# Side-chain preferences of a nanobody against a gamma-butyrobetaine hydroxylase-like domain

The target is a gamma-butyrobetaine hydroxylase-like N-terminal domain-containing protein from Pseudomonadota, possibly represented here by a single domain. Its binding site consists mainly of strands, with neighbouring loop and helix residues. The binder is a nanobody. All structures and effects on binding are computed rather than measured.

Target sequence: MNTPSLTELRLERARRVLVCEFADGQSFELDCEYLRTHSPSAEVRGHGLSEPKLLTGKQQVNIEAIEPIGSYAVALRFDDGHDTGIYAWDFLYRLGRDMETNKRRYRERLAEAGLLEG

Starting nanobody: QVQLQESGGGLVQAGGSLRLSCAASGYISSDDPMGWYRQAPGKEREFVAAIVGERIKIYADSVKGRFTISRDNAKNTVYLQMNSLKPEDTAVYYCAAKVDRYSRTYDYWGQGTQVTVSS

Predicted complex (target, then binder):
């Protein structure tokens, strides 16, 4: 596997972020809206979709529980009831690495749909 | 069948340190997640820390930088080193383990050990 190993996860509920530290020294602060709107769950990614579903209204979601899945992932339960996303360590790394690009694309999609909130 | 037994709790002054131990009897794989939760009187049980495999550590924000989780697989034991203790850390601390792949949450819980931090 080419992605660095995860070394630590920290949930910072007051800031609505999950902090992910990796063996290459990188530390990513993945906000809950970003995690929620880019969840790996089939409910978000759909069957056969090339991009995640365009979810709105998730600015205030928070993570209420973290559940380890074997030795390779965590399930994140969000306070809007979403709990089917299994975030593998390499997926968390890609989310961190690609965060600016993914957030830019998300904002573009909101604008294209007439849903941009500012 | 797994049983978890916590030890190392007690009374300590603010700023002090304690080391909690959680000894498991029965089979637990070194890859099975183990962790610590705490419950203060009148409050919900809250997550403190977890260790996944030998190296992946997960911490609640309130304890980061002060608490360290570790695992000794030869002794089948998980530790919580608690430094710079505050009165807000007063609680019963519970050890938990997840060994059943069909389980939604942790499968086994210890009886708890009291930690009291006086000001």
């Amino acid at each position: 596997m080419n992605t660095p190993s995860l070394t630590e996860l920290r949930l910072e509920r007051a800031r609505r972020v999950l902090v992910c530290e990796f063996a290459d020294g990188q530390s990513f602060e993945l906000d809950c809206e970003y995690l929620r709107t880019h969840s790996p769950s089939a409910e978000v990614r759909g069957h056969g979709l090339s991009e995640p579903k365009l979810l709105t209204g998730k600015q205030q979601v928070n993570i209420e529980a973290i559940e380890p899945i074997g030795s390779y992932a965590v399930a994140l339960r969000f306070d809007d009831g979403h709990d089917t996303g299994i975030y593998a360590w390499d997926f968390l790394y890609r989310l961190g690495r690609d965060m600016e690009t993914n957030k830019r694309r998300y904002r573009e999609r909101l604008a294209e749909a007439g849903l941009l909130e500012g | 069948q797994v049983q978890l037994q916590e030890s190392g709790g007690g009374l300590v002054q603010a700023g002090g340190s304690l080391r909690l131990s959680c000894a498991a009897s029965g089979y637990i794989s070194s890859d099975d997640p183990m962790g610590w939760y705490r419950q203060a009187p009148g409050k919900e049980r809250e997550f403190v820390a977890a260790i996944v495999g030998e190296r992946i550590k997960i911490y609640a924000d309130s304890v980061k930088g002060r608490f360290t989780i570790s695992r000794d697989n030869a002794k089948n034991t998980v530790y919580l080193q608690m430094n710079s203790l505050k009165p807000e850390d007063t609680a019963v601390y519970y050890c938990a383990a997840k060994v059943d792949r069909y389980s939604r949450t942790y499968d086994y819980w210890g009886q708890g050990t009291q930690v009291t931090v006086s000001s």

Numbering is sequential along each chain and follows no antibody scheme. Initially, binder K57, Y59 and D61 form backbone hydrogen bonds with target strand residues T7, L9 and L11, while binder I56 and I58 meet nearby hydrophobic side chains. Binder P33, V52 and K98 gather around target P68. Each trial mutates the baseline, the best design so far.

## 1. Trial of R104H

In the R104H variant, predicted recognition of the target is intact, and the baseline stays. This CDR3 arginine only grazes target E67 and histidine makes no steady contact, so there appears to be little to lose in this pose.

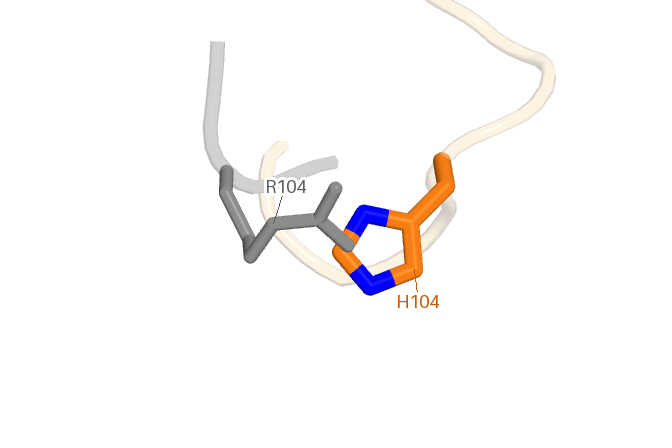
R104H, with the old binder laid onto the new pose, the old side chain gray and the new orange; target residues, blue in close-ups, are too distant to be drawn. In every panel, a dashed line is a polar contact in that particular model; the text follows the consensus of the predictions, so the two can differ.

## 2. Trial of D31H

For D31H, computed binding is flat, and the mutation is dropped. In CDR1, aspartate brushes target G70 and S71, and histidine only S71. Binder P33 and R101 gain contacts with target G70, and binder R104 with target I69, without evident benefit.

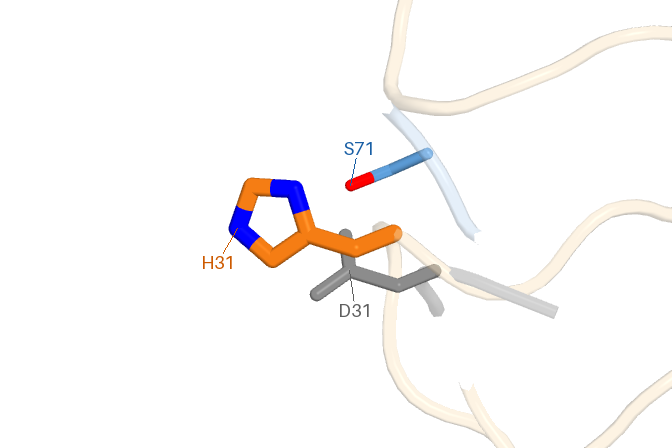
D31H beside target S71.

## 3. Trial of I56V

Swapped into the baseline, I56V does not alter modelled binding and is not retained. Both side chains at this CDR2 position rest against target L6 and W89, suggesting that the hydrophobic patch does not need isoleucine's extra carbon.

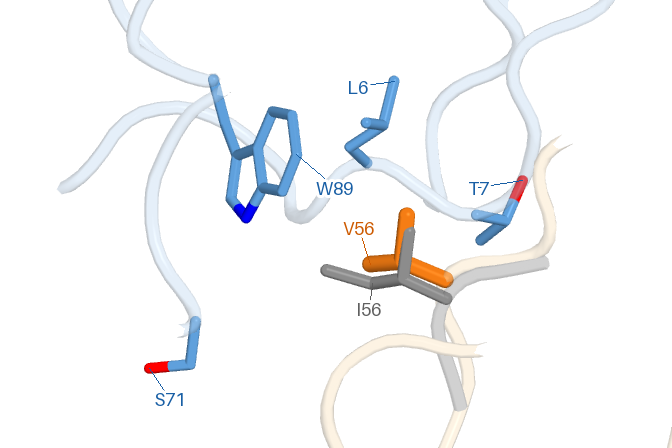
I56V with target L6, T7, S71 and W89.

## 4. Trial of K98Q

The predicted change for K98Q is an increase in binding, and the variant becomes the baseline. In CDR3, lysine hydrogen-bonds to the backbone of target P68, whereas glutamine engages the backbone of both P68 and G70. Binder P33 also settles against target G70. An amide can both donate and accept hydrogen bonds, which may suit this stretch of main chain.

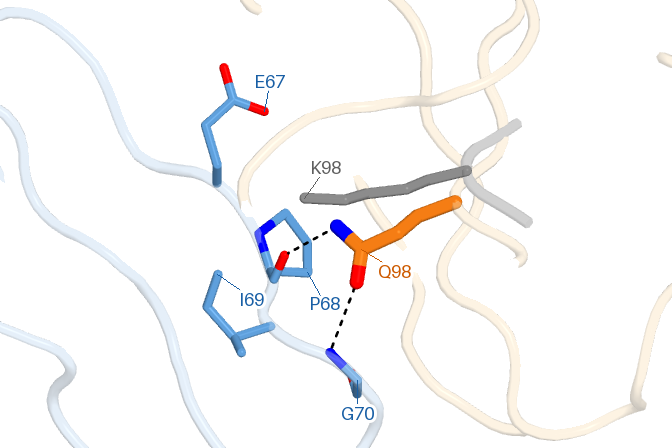
K98Q with target E67, P68, I69 and G70.

## 5. Trial of R55D

Given R55D, the variant is expected to equal the baseline in binding, so arginine stays. Either residue at this CDR2 position only skims target T7, consistent with the charge reversal having little effect here.

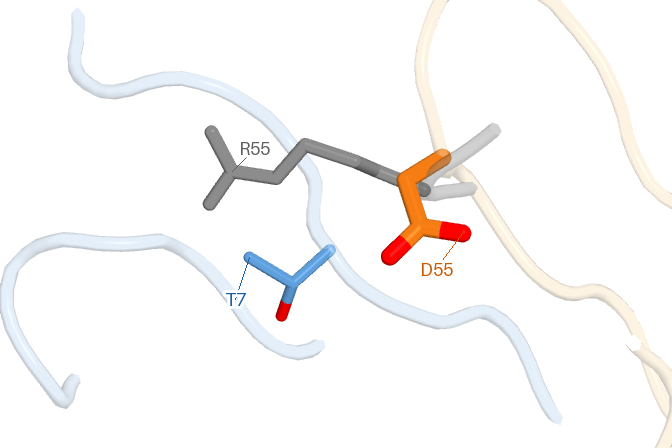
R55D beside target T7.

## 6. Trial of D31Q

Predicted affinity for the D31Q variant stays the same, and the baseline is unchanged. Glutamine, like aspartate, scarcely reaches target S71. Together with D31H, this suggests that the position is peripheral.

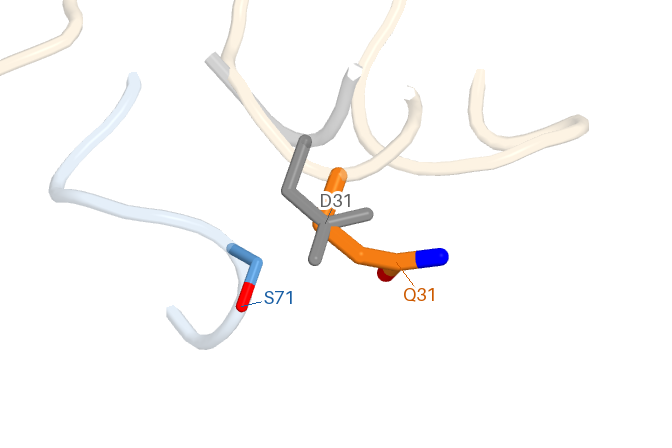
D31Q beside target S71.

## 7. Trial of I58M

In the I58M variant, modelled recognition is preserved, and isoleucine is kept. This CDR2 residue lies against target L9 and I66, and flexible methionine additionally reaches P68 and W89. The broader hydrophobic contact brings no apparent advantage.

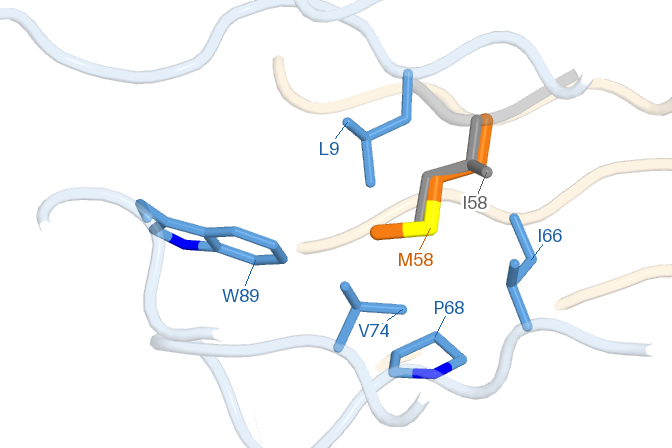
I58M with target L9, I66, P68, V74 and W89.

## 8. Trial of R101P

For R101P, computed binding is up, and the mutation joins K98Q in the baseline. The CDR3 arginine lightly touches target I69, G70 and Y72, while proline remains at the fringe of I69 and G70. These contacts do not explain the gain, although proline might restrict the loop to a useful shape.

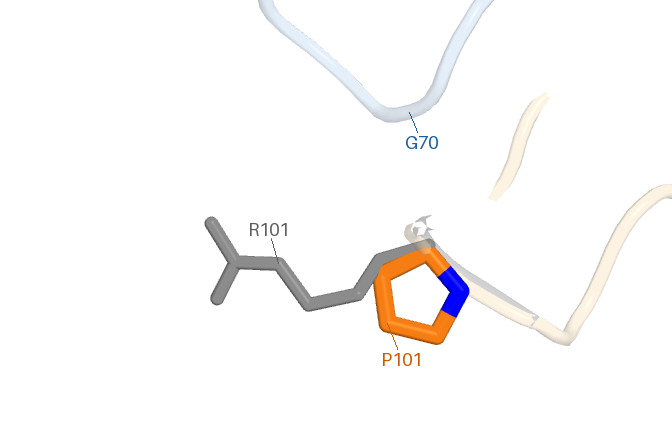
R101P beside target G70.

## 9. Trial of Y106K

Introduced into the baseline, Y106K impairs predicted binding and is discarded. The CDR3 tyrosine lies against target E67 and P68. Lysine instead forms a salt bridge with E67 and a hydrogen bond to the P68 backbone.

Packing around target P68 shifts from binder P33 and V52 to F47 and I58, and binder Y59 loses target R10. The new polar bonds apparently fail to compensate for losing the ring and rearranging its surroundings.

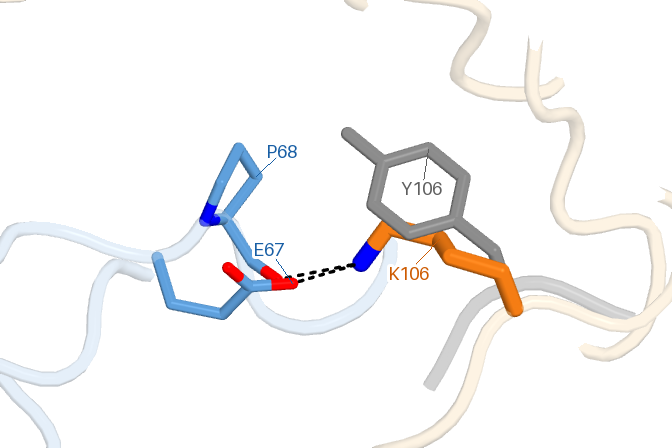
Y106K with target E67 and P68, the old binder laid onto the new pose.

## 10. Trial of Y106H

The computed effect of Y106H is a decrease in binding, so tyrosine remains. Histidine only grazes target E67 and P68, and binder Y59 again loses target R10. Both replacements suggest that tyrosine's broad ring supplies packing that a smaller ring or a charged chain cannot match.

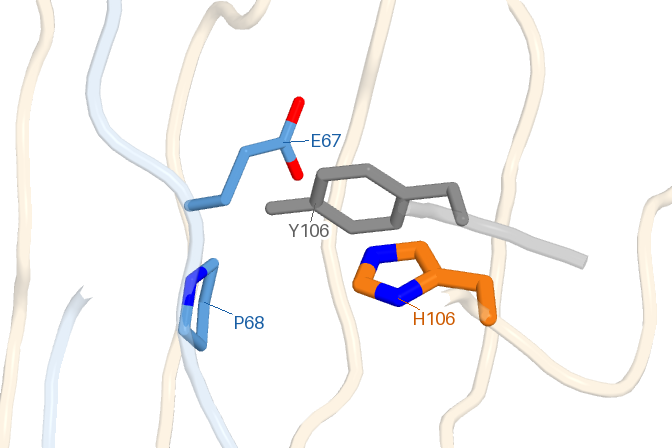
Y106H with target E67 and P68.

## 11. Trial of A50M

With A50M, the variant is expected to match the baseline in binding and is not adopted. In CDR2, methionine packs against target P68, which alanine hardly reaches. Binder Q98 also gains packing there, while V52 loses it.

Binder T105 replaces Y37 as a hydrogen-bond partner of target E67, and target R10 loses binder Y59 while nearing the like-charged binder K64. Gains and losses may cancel.

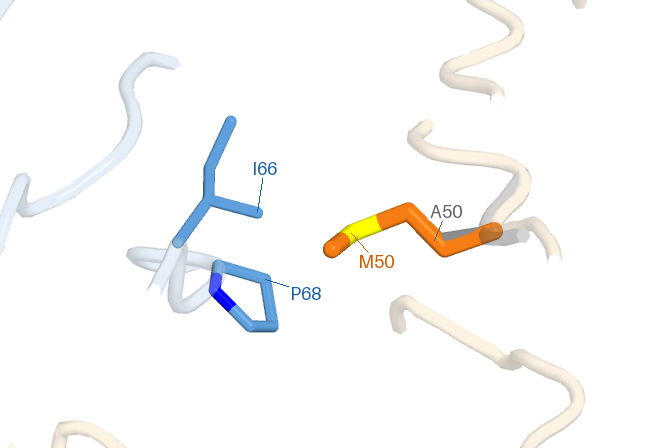
A50M with target I66 and P68.

## 12. Trial of R104D

Predicted affinity for the R104D variant drops sharply, and the baseline stands. Unlike in trial 1, arginine now rests on target I69 and hydrogen-bonds to the backbone of target D83. Aspartate merely brushes target E67 and I69, and binder Y37 and Y59 lose their contacts with target E67 and R10, respectively. Aspartate is probably too short, and its charge may be unwelcome near these acidic residues.

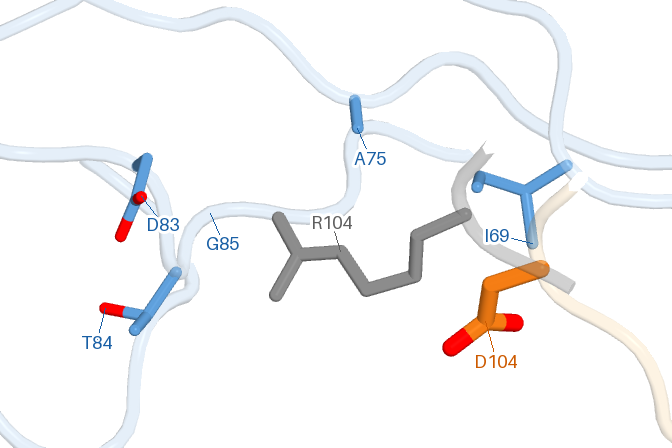
R104D with target I69, A75, D83, T84 and G85.

## 13. Trial of K57S

In the K57S variant, predicted recognition is unchanged, and lysine stays. Both residues at this CDR2 position hydrogen-bond to target T7 and L9 from backbone to backbone, which probably explains why the side chain can be shortened.

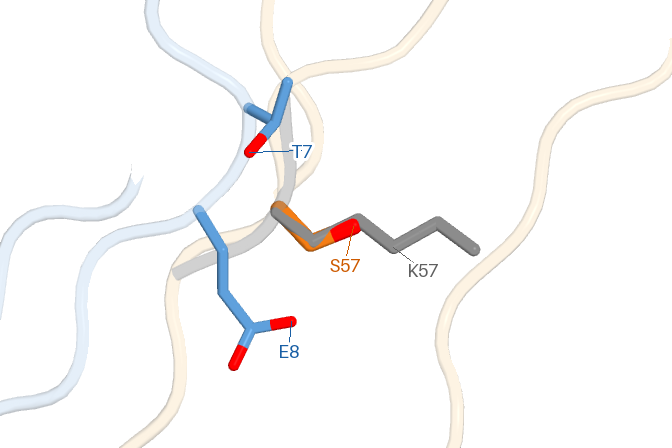
K57S with target T7 and E8.

## 14. Trial of Q98W

For Q98W, computed binding is down steeply, and the mutation is rejected. Glutamine bonds to the backbone of target P68 and G70, whereas the tryptophan variant cannot be placed reliably on the target. The bulky ring may not fit, but its contacts are unknown.

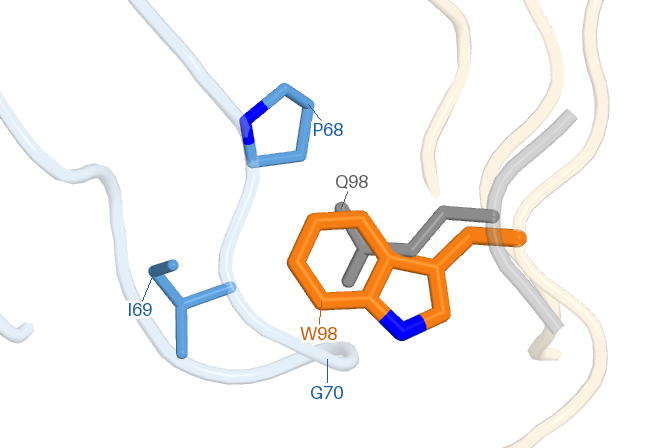
Q98W with target P68, I69 and G70.

## 15. Trial of R55D

Swapped into the current baseline, R55D boosts modelled binding and is carried forward. Both residues still only skim target T7, while binder Y37 loses its hydrogen bond to target E67 and binder I58 its packing against target I66. The contacts do not explain the improvement. Only R101P separates this background from that of the neutral trial 5, so the effect may depend on context.

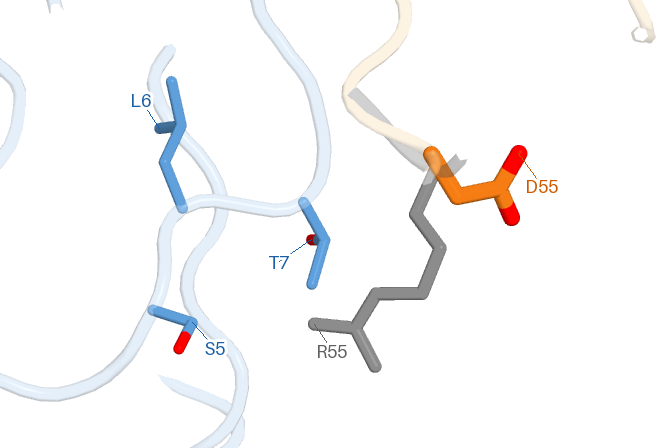
R55D with target S5, L6 and T7.

## 16. Trial of R104K

The predicted change for R104K is a decrease in binding, so arginine is retained. Lysine preserves the positive charge and the packing against target I69 but loses the hydrogen bond to the target D83 backbone. Binder Y37 and I58 regain their contacts, and binder K64 packs against target E12, without rescuing the variant. Charge alone seems insufficient: in this pose, arginine's reach and guanidinium group probably matter.

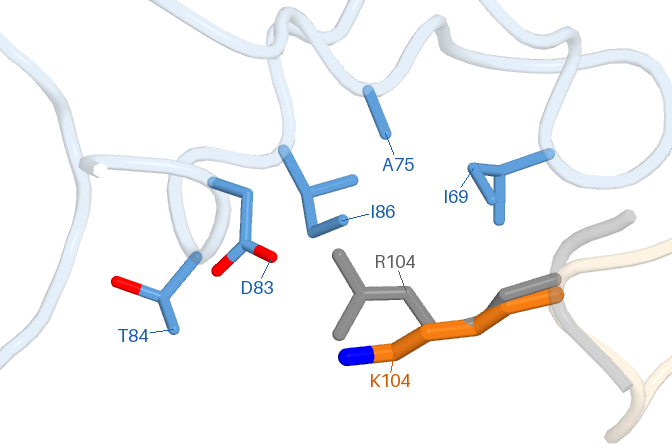
R104K with target I69, A75, D83, T84 and I86.

## 17. Trial of I58L

Given I58L, the variant is expected to fall far short of the baseline in binding and is discarded. Leucine contacts target L9 as isoleucine does, while the salt bridge from binder framework residue K64 moves from target E12 to E8. These contacts do not account for so large a loss. Since unbranched methionine is tolerated in an earlier baseline, leucine's particular shape may be the difficulty.

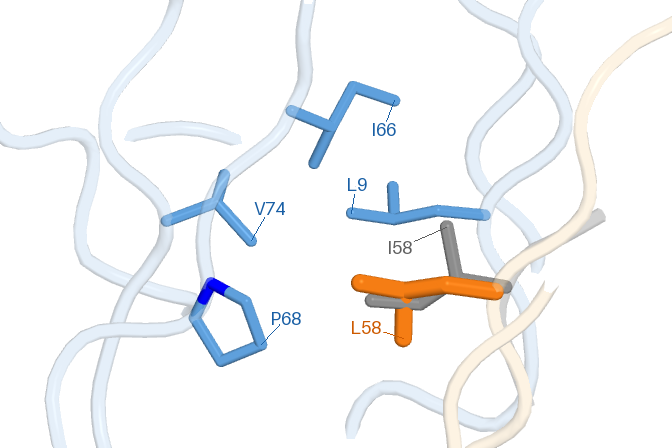
I58L with target L9, I66, P68 and V74.

## 18. Trial of I56L

Predicted affinity for the I56L variant goes down greatly, and isoleucine stays. Leucine keeps contact with target L6 and W89 and adds T7 and E8, so lost contacts are not the explanation. Isoleucine and the tolerated valine both branch at the beta carbon, which favors an extended backbone and may help neighbouring binder K57 pair with the target strand.

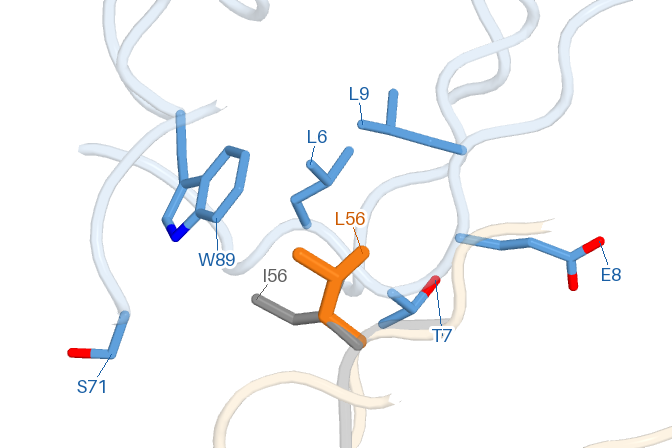
I56L with target L6, T7, E8, L9, S71 and W89.

## The final design and what the target favors

The best design carries R55D, K98Q and R101P. Its predicted binding is far better than that of the starting nanobody, with moderate confidence in the modelled interface.

Final nanobody: QVQLQESGGGLVQAGGSLRLSCAASGYISSDDPMGWYRQAPGKEREFVAAIVGEDIKIYADSVKGRFTISRDNAKNTVYLQMNSLKPEDTAVYYCAAQVDPYSRTYDYWGQGTQVTVSS

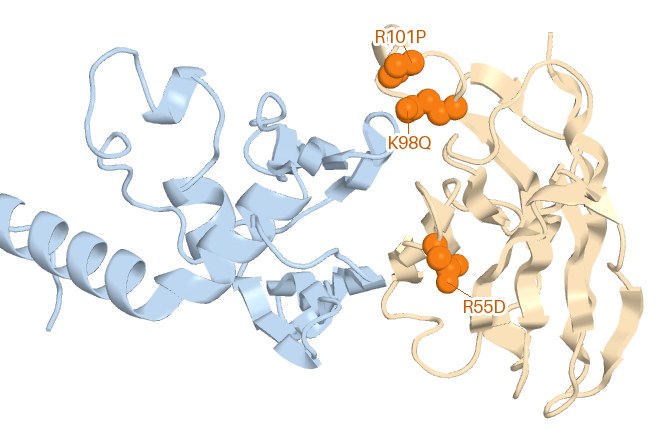
The final complex, with the target pale blue, the binder pale orange and the side chains changed by R55D, K98Q and R101P as orange spheres.

Along target T7 to L11, the predictions favor backbone pairing through binder positions 57, 59 and 61, supported by hydrophobic side chains of specific shape. Binder position 56 suits isoleucine or valine against target L6 and W89, and position 58 suits isoleucine or methionine against target L9. The binder replacements tried at 31, 50 and 57 make little difference.

Around target P68 to G70, they favor packing from binder P33, V52 and the Y106 ring, a glutamine amide at 98 to engage the target backbone, and arginine at 104 to span target I69 and D83. Binder P101 is also favored, as is D55 in its presence, although direct contacts explain neither.

The predictions argue against leucine at binder positions 56 and 58, tryptophan at 98, lysine or histidine at 106, and aspartate or lysine at 104 once arginine is engaged there.